Side-chain replacements in a minibinder against ribonuclease VapC

A lone leucine sat among the largely charged, polar and aromatic residues of a mostly helical site on the target, an archaeal VapC ribonuclease. A 69-residue minibinder against this site was varied one candidate at a time. All structures and changes in binding were computed predictions, and none was measured at the bench.

Target sequence: MADIVVDTSTVVKWYIPEQHHEQARTLRDDFLNGKHDLCAPALMPFEAVNALNYSGHYDGERLREAANSLDNYGIELVSFGSVGPIAEITNAVDITAYDAAYVALAVERDATAYTADGNLLQDLDGSEYEDTVAHIQTY

Starting binder, the first running best: NVLSELKALYFNAIADPGKEVSAIEGASPEARAAVEELRKAFEGVDEDTMDEYEEAADKLREVIERESQ

Co-folded model of the target and the binder:
């Protein structure tokens, strides 16, 4: 069973029917079927709740219930024991520490991180990390 | 797999309230009853009736949890 890292842009597509939401849900369905395991940095739920709040489709009770359902998936949330690897990636690629956390987790787990963020992929292109991250459309 | 189909139905009910809910072949009697409650709540879903729909979804989640053990 292979580990997959999901970032916030992929997870949000489970809740909002944006471009590539079908591939994001296929990845989700495979997880529910036991075909792979999902993990993410522990910051992911904070980012997801924030993104859903900004979407205009989730406020009040709907936002609370979406957040509860995200908890109910059973995604492994990872707290880093040290931030050194994150700092190395942040500096080497010139991306945010928040994005670097997803890359660092994927490297640690020898996993693929799936993202819908084309700018992140562009920033990683040509780097030693380019093969650790894939666009969700390729799922 | 009936259990994974029930799980997907629950998560979709939260993400896509108001979409038609399909019966799931092979579900236990308790799971079928929970899905039927959700189907009935779907027929009246709008902003003013979301509480009943979400309660039905929560009941389905509880059945799934019991059947996963």
């Amino acid at each position: 069973m292979a580990d997959i890292v999901v970032d916030t842009s992929t997870v949000v597509k489970w809740y909002i029917p944006e471009q590539h939401h079908e591939q994001a849900r296929t990845l989700r369905d495979d997880f529910l079927n036991g075909k792979h395991d999902l993990c993410a940095p522990a910051l992911m739920p904070f980012e997801a709740v924030n993104a859903l709040n900004y979407s205009g489709h989730y406020d009040g009770e709907r936002l609370r219930e979406a957040a509860n359902s995200l908890d109910n998936y059973g995604i492994e949330l990872v707290s880093f024991g040290s931030v050194g690897p994150i700092a190395e990636i942040t500096n080497a690629v010139d991306i945010t520490a928040y994005d670097a956390a997803y890359v660092a987790l994927a490297v640690e787990r020898d996993a693929t991180a799936y993202t819908a963020d084309g700018n992140l992929l562009q920033d990683l292109d040509g780097s030693e990390y380019e093969d650790t991250v894939a666009h969700i459309q390729t799922y | 797999n009936v259990l994974s189909e029930l799980k997907a139905l629950y998560f979709n009910a939260i993400a896509d309230p108001g979409k038609e809910v399909s019966a799931i072949e092979g579900a236990s009697p308790e799971a079928r009853a929970a899905v039927e409650e959700l189907r009935k709540a779907f027929e009246g879903v709008d902003e003013d009736t979301m509480d009943e729909y979400e309660e039905a979804a929560d009941k389905l989640r509880e059945v799934i949890e019991r059947e996963s053990q």

Candidate 1. The binder took phenylalanine in place of Ala15 and glutamate in place of Asp16. Ala15 had rested against target Tyr15, its backbone hydrogen-bonded to target Tyr58, and Asp16 had formed a salt bridge with target Arg25. With these replacements, the modeled complex seemed far more loosely bound. No reliable binding arrangement emerged. The large ring may have lacked room where a methyl group had fitted, although this pair alone could not assign blame.

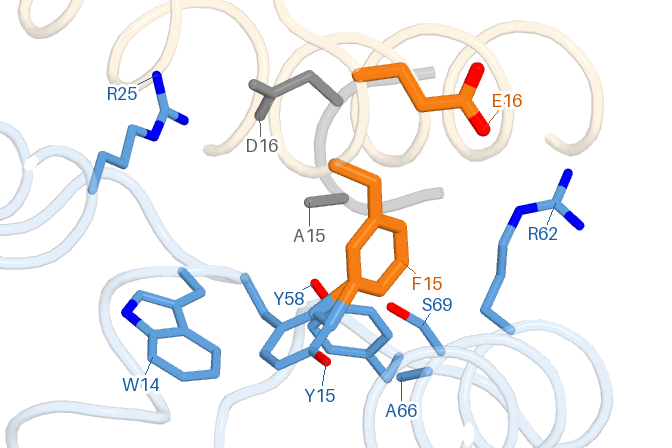
Phenylalanine in place of Ala15 and glutamate in place of Asp16, with old side chains gray, new ones orange, and target residues including Tyr15, Arg25 and Tyr58 blue. Dashes in these pictures mark polar contacts in a single prediction; the text goes by what most predictions agree on, which may be fewer bonds.

Candidate 2. Glutamate in place of Asp16 was tried alone, lengthening the loop residue that paired with target Arg25. Between the running best and this variant, neither was predicted to be the better binder. Glutamate kept the salt bridge, suggesting that either acid could reach the arginine and pointing to the phenylalanine as the trouble in candidate 1. Asp16 was retained.

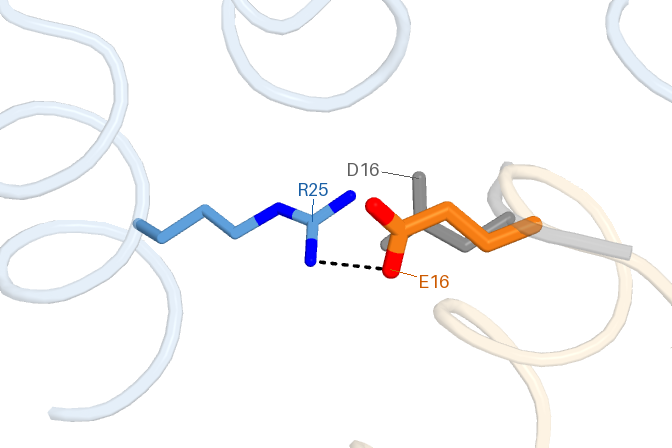
Glutamate in place of Asp16, beside target Arg25.

Candidate 3. Isoleucine went in place of Pro17, a loop residue that had leaned on target Arg62. With it, the binder was expected to bind far worse, and its position on the target became uncertain. Proline restricts the backbone, so it had perhaps held the loop in a shape that isoleucine could not maintain.

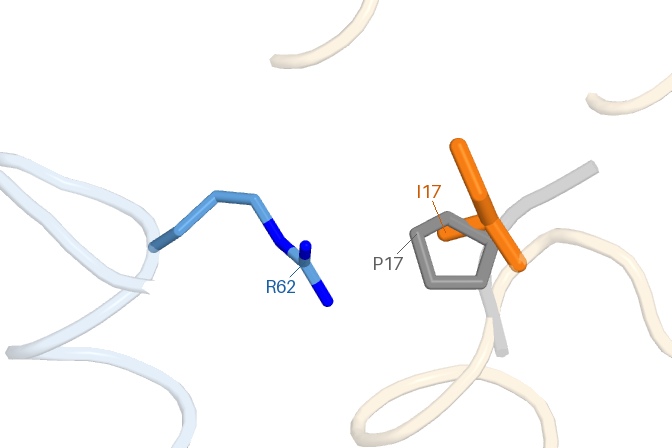
Isoleucine in place of Pro17, overlaid on the earlier pose near target Arg62.

Candidate 4. Tyrosine was put in place of Lys7, which had lain against target Leu32 from the binder's first helix. Were it adopted, the prediction indicated, the target would be held far more weakly. There was no trustworthy pose from which to read contacts. A rigid ring may have fitted poorly where lysine's slender chain could bend along the leucine.

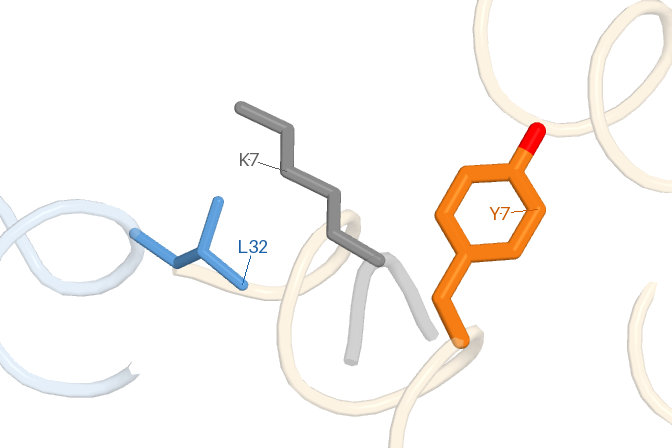
Tyrosine in place of Lys7, overlaid on the earlier pose near target Leu32.

Candidate 5. The replacement was methionine in place of Ile14, a first-helix residue that had touched target Glu65 and Ser69 and made a backbone hydrogen bond to target Arg62. When it was modeled, the complex was greatly destabilized, and the binder could not be placed with confidence. Isoleucine's compact, branched shape probably mattered beyond its hydrophobicity. The starting design remained the running best.

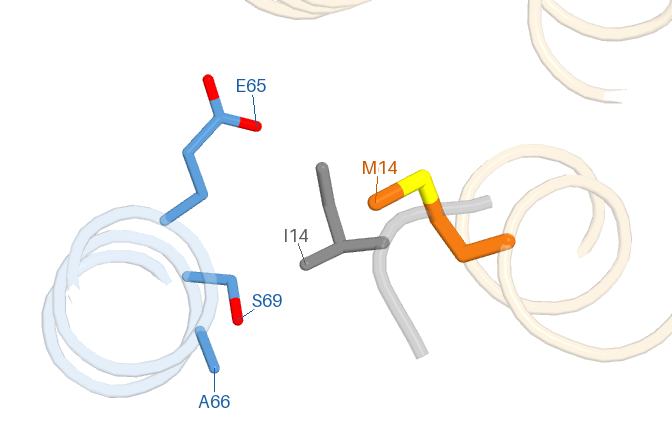
Methionine in place of Ile14, overlaid on the earlier pose with target Glu65, Ala66 and Ser69.

Candidate 6. The third helix received phenylalanine in place of Glu54, whose negative charge had sat close to target Glu61 and Glu65, touching the latter. Carrying it, the binder was predicted to bind far better than the running best. The ring lay across target Glu61, Arg62 and Glu65. It likely relieved charge repulsion while covering the hydrocarbon stems of these side chains, which offer nonpolar surface despite their charged tips. This candidate became the running best.

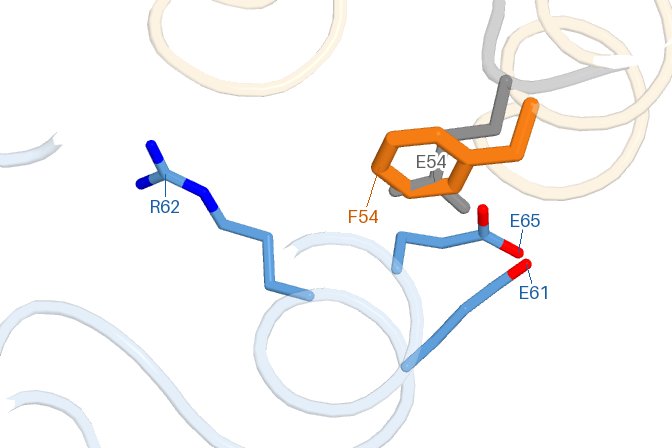
Phenylalanine in place of Glu54, with target Glu61, Arg62 and Glu65.

Candidate 7. The first helix received arginine in place of Ala8, which had only grazed target Asp29 and Leu32. With this replacement, the modeled complex seemed more tightly bound. Arg8 settled against target Asp29, while binder Tyr10 lost its hydrogen bond to target Asn72. Longer reach and a positive charge near an acid plausibly helped, although no salt bridge was seen. Arg8 was carried forward with Phe54.

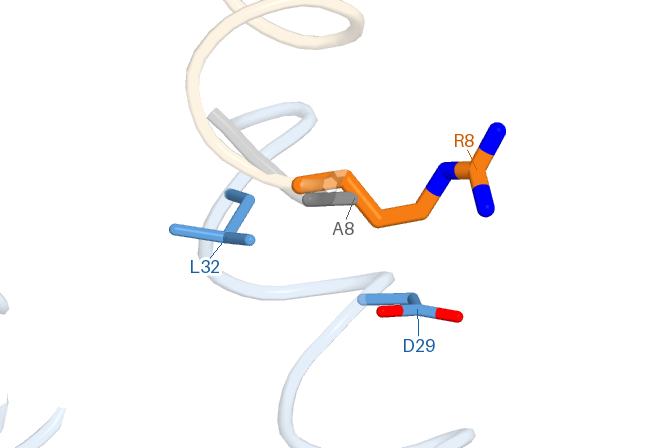
Arginine in place of Ala8, with target Asp29 and Leu32.

Candidate 8. Leucine went in place of Phe11, whose ring had nestled from the first helix among target Leu32, Ser69, Asn72 and Tyr73. Of the running best and this variant, the better predicted binder was the running best, by a wide margin. Leucine touched the same residues, so the identity of its partners did not explain the drop. Elsewhere, binder Lys7 and Arg8 gained hydrogen bonds, while binder Asn12 and Ala15 lost theirs to target Arg25 and Arg62, respectively. The smaller side chain may have filled the space less well and let the helix shift.

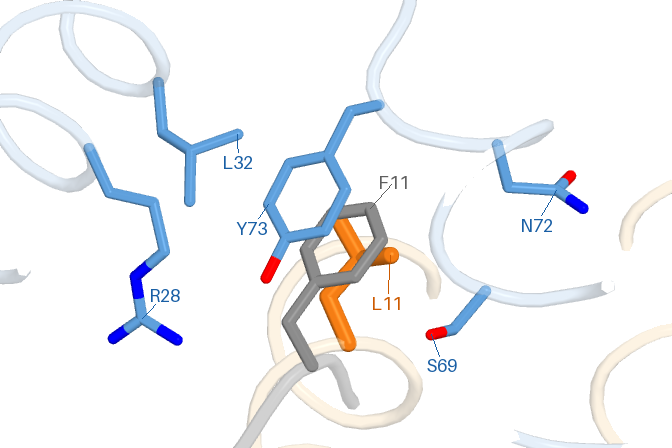
Leucine in place of Phe11, among target Leu32, Ser69, Asn72 and Tyr73.

Candidate 9. Leucine in place of Phe11 was combined with aspartate in place of Asn12. The ring had occupied the patch around target Leu32 and Tyr73, and the asparagine had hydrogen-bonded to target Arg25 and Arg28. With both present, the binder was expected to bind far worse. No dependable pose was found. An acid near arginines might have looked attractive, but it did not rescue the leucine, and its own effect was not isolated.

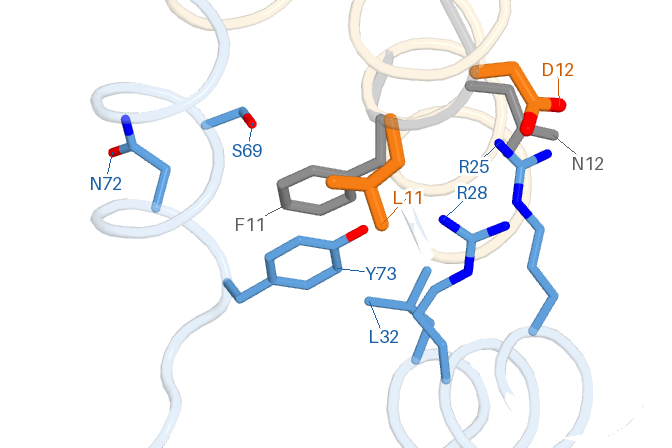
Leucine in place of Phe11 and aspartate in place of Asn12, overlaid on the earlier pose near target Arg25, Arg28, Leu32 and Tyr73.

Candidate 10. The binder took threonine in place of Ser4 and histidine in place of Asp51. Ser4, in the first helix, had hydrogen-bonded to target Asn33, and Asp51, in the third, had pressed against the like-charged target Glu61. Were the pair adopted, the target would be held about equally tightly, according to the prediction. Thr4 touched target Leu32 and Asn33 without the hydrogen bond, His51 gained one to target Glu61, and the backbone of binder Ala15 bonded to target Tyr58. Gains and losses may have canceled. Neither replacement was kept.

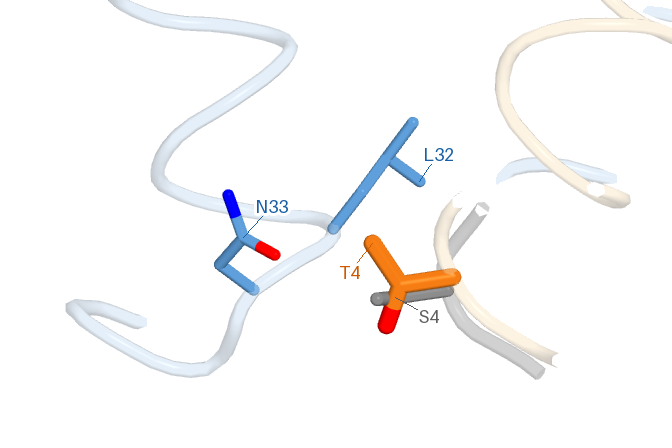
Threonine in place of Ser4, with target Leu32 and Asn33.

Candidate 11. Proline went in place of Ile24, a loop residue with no lasting target contact, and methionine in place of Arg61, which had touched target Asn72 from the third helix. When the pair was modeled, the complex was stabilized. Met61 still met target Asn72, binder Tyr10 regained its hydrogen bond to that residue, and Pro24 stayed off the interface. Methionine might have accommodated Tyr10 better, or proline might have stiffened the loop, but neither could be credited alone. Both joined the running best.

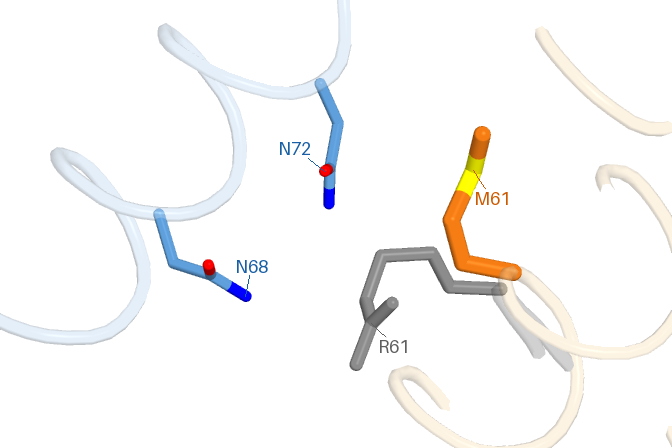
Methionine in place of Arg61, with target Asn68 and Asn72.

Candidate 12. Isoleucine was tried in place of Phe11, the ring contacting target Leu32, Ser69, Asn72 and Tyr73. Carrying it, the binder was computed to bind far worse than the running best. Its placement became unreliable. A short side chain branching close to the backbone probably could not reproduce the ring's reach or flat face.

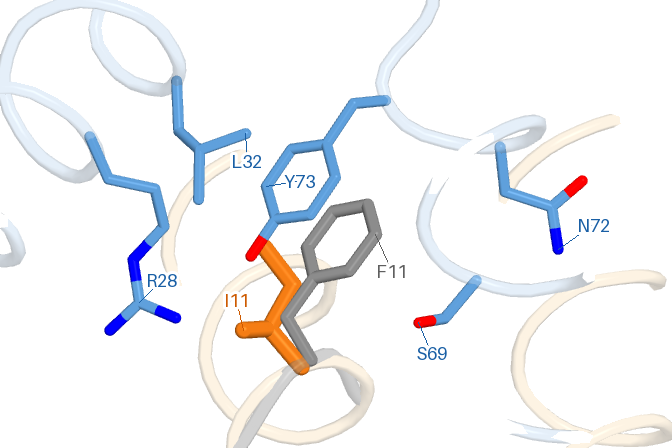
Isoleucine in place of Phe11, overlaid on the earlier pose among target Leu32, Ser69, Asn72 and Tyr73.

Candidate 13. Histidine in place of Ser4 accompanied asparagine in place of Phe54. Ser4 had hydrogen-bonded to target Asn33 and the backbone of target Leu32, and Phe54 had covered target Glu61, Arg62 and Glu65. With these replacements, the modeled complex seemed more loosely bound. His4 touched both of serine's partners but kept only the backbone bond, Asn54 reached only target Glu65, and binder Lys7 left target Leu32. Reduced coverage at position 54 was a plausible cause, though the histidine could have contributed.

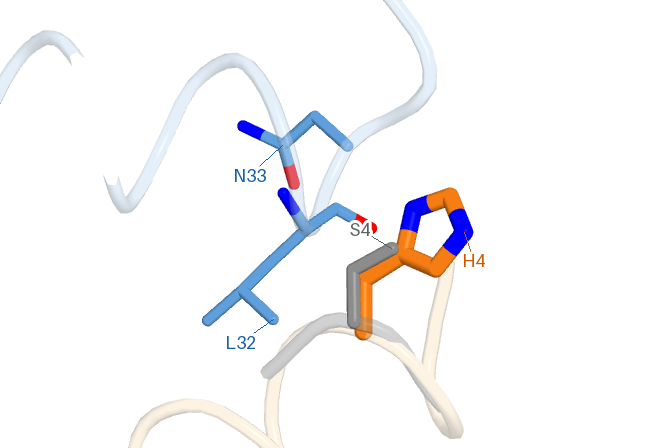
Histidine in place of Ser4, with target Leu32 and Asn33.

Candidate 14. Methionine went in place of Phe11, again at the patch formed by target Leu32, Ser69, Asn72 and Tyr73. Of the two designs, the running best was the better predicted binder. Met11 lost target Leu32 but kept the other partners, and binder Lys7 and Tyr10 added contacts with target Asn72. The penalty was milder than with leucine or isoleucine, perhaps because a long, flexible chain imitated the ring better than a branched one.

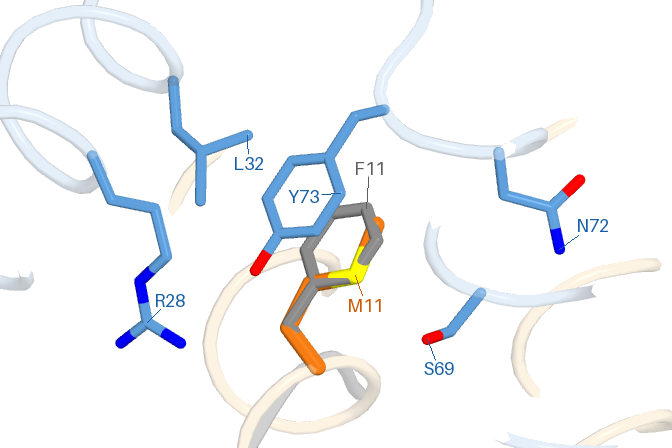
Methionine in place of Phe11, among target Leu32, Ser69, Asn72 and Tyr73.

Candidate 15. The binder took serine in place of Ile14 and methionine in place of Ala15. Ile14 had rested on target Glu65 and Ser69, and Ala15 on target Tyr15, with a backbone hydrogen bond to target Arg62. With both present, the binder was expected to bind far worse. Ser14 scarcely reached the old partners, while Met15 contacted target Trp14 and Tyr15 without the backbone bond. Despite some new contacts elsewhere, binder Phe11 lost target Ser69 and binder Pro17 lost target Arg62. Shrinking one side chain while enlarging its neighbor may have unseated this end of the helix.

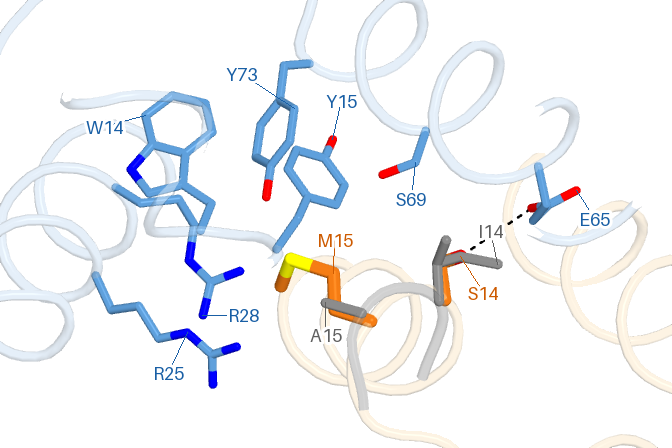
Serine in place of Ile14 and methionine in place of Ala15, near target Trp14, Tyr15, Glu65 and Ser69.

Candidate 16. Aspartate was put in place of the binder's Glu65, a third-helix residue that had just brushed target Asn72. Were it adopted, the predicted hold on the target would be about the same. The shorter acid made no persistent contact, consistent with a peripheral position, and it was not kept.

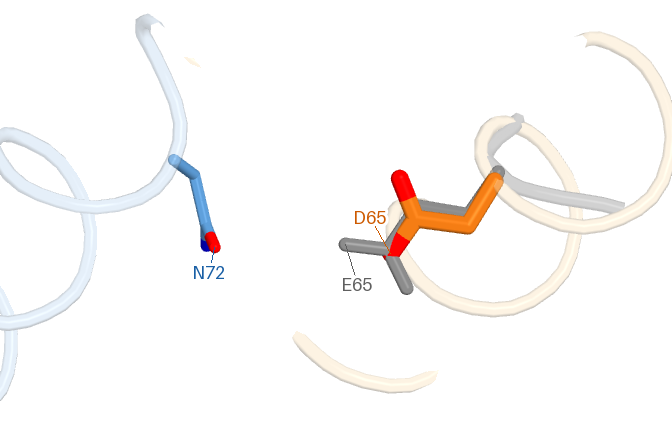
Aspartate in place of binder Glu65, near target Asn72.

The best design overall was candidate 11, predicted to bind far better than the start. It carried arginine in place of Ala8, proline in place of Ile24, phenylalanine in place of Glu54 and methionine in place of Arg61.

Final sequence: NVLSELKRLYFNAIADPGKEVSAPEGASPEARAAVEELRKAFEGVDEDTMDEYFEAADKLMEVIERESQ

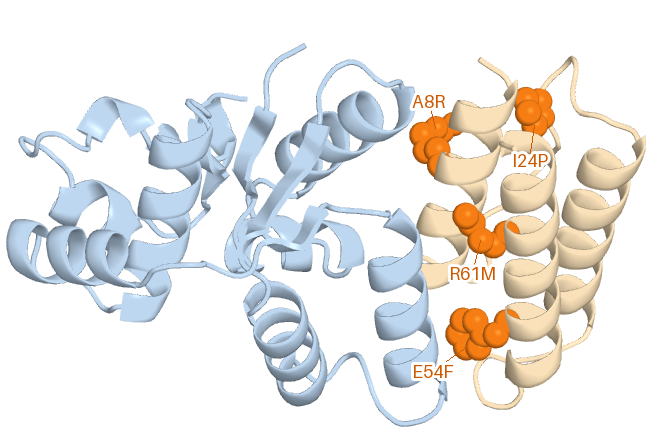
The whole final complex, with the target pale blue, the binder pale orange and the side chains that differ from the start as orange spheres.

The predictions favored an interface carried by the binder's first helix and the loop after it. Position 11 called for phenylalanine against target Leu32, Ser69, Asn72 and Tyr73, supported by a flexible lysine at 7, a branched isoleucine at 14, proline at 17 and probably a small residue at 15. Along the polar edge, they favored arginine at 8 near target Asp29 and accepted either acid at 16 opposite target Arg25, while binder Ser4, Tyr10 and Asn12 supplied hydrogen bonds.

On the third helix, the predictions favored an uncharged ring at 54 across target Glu61, Arg62 and Glu65. Methionine at 61 was supported only together with proline at loop position 24. The choices to avoid were an acid at 54 facing the target's glutamates, an aliphatic side chain at 11, a bulky ring at 7, loss of the proline at 17, and changes of size or shape at 14 and 15.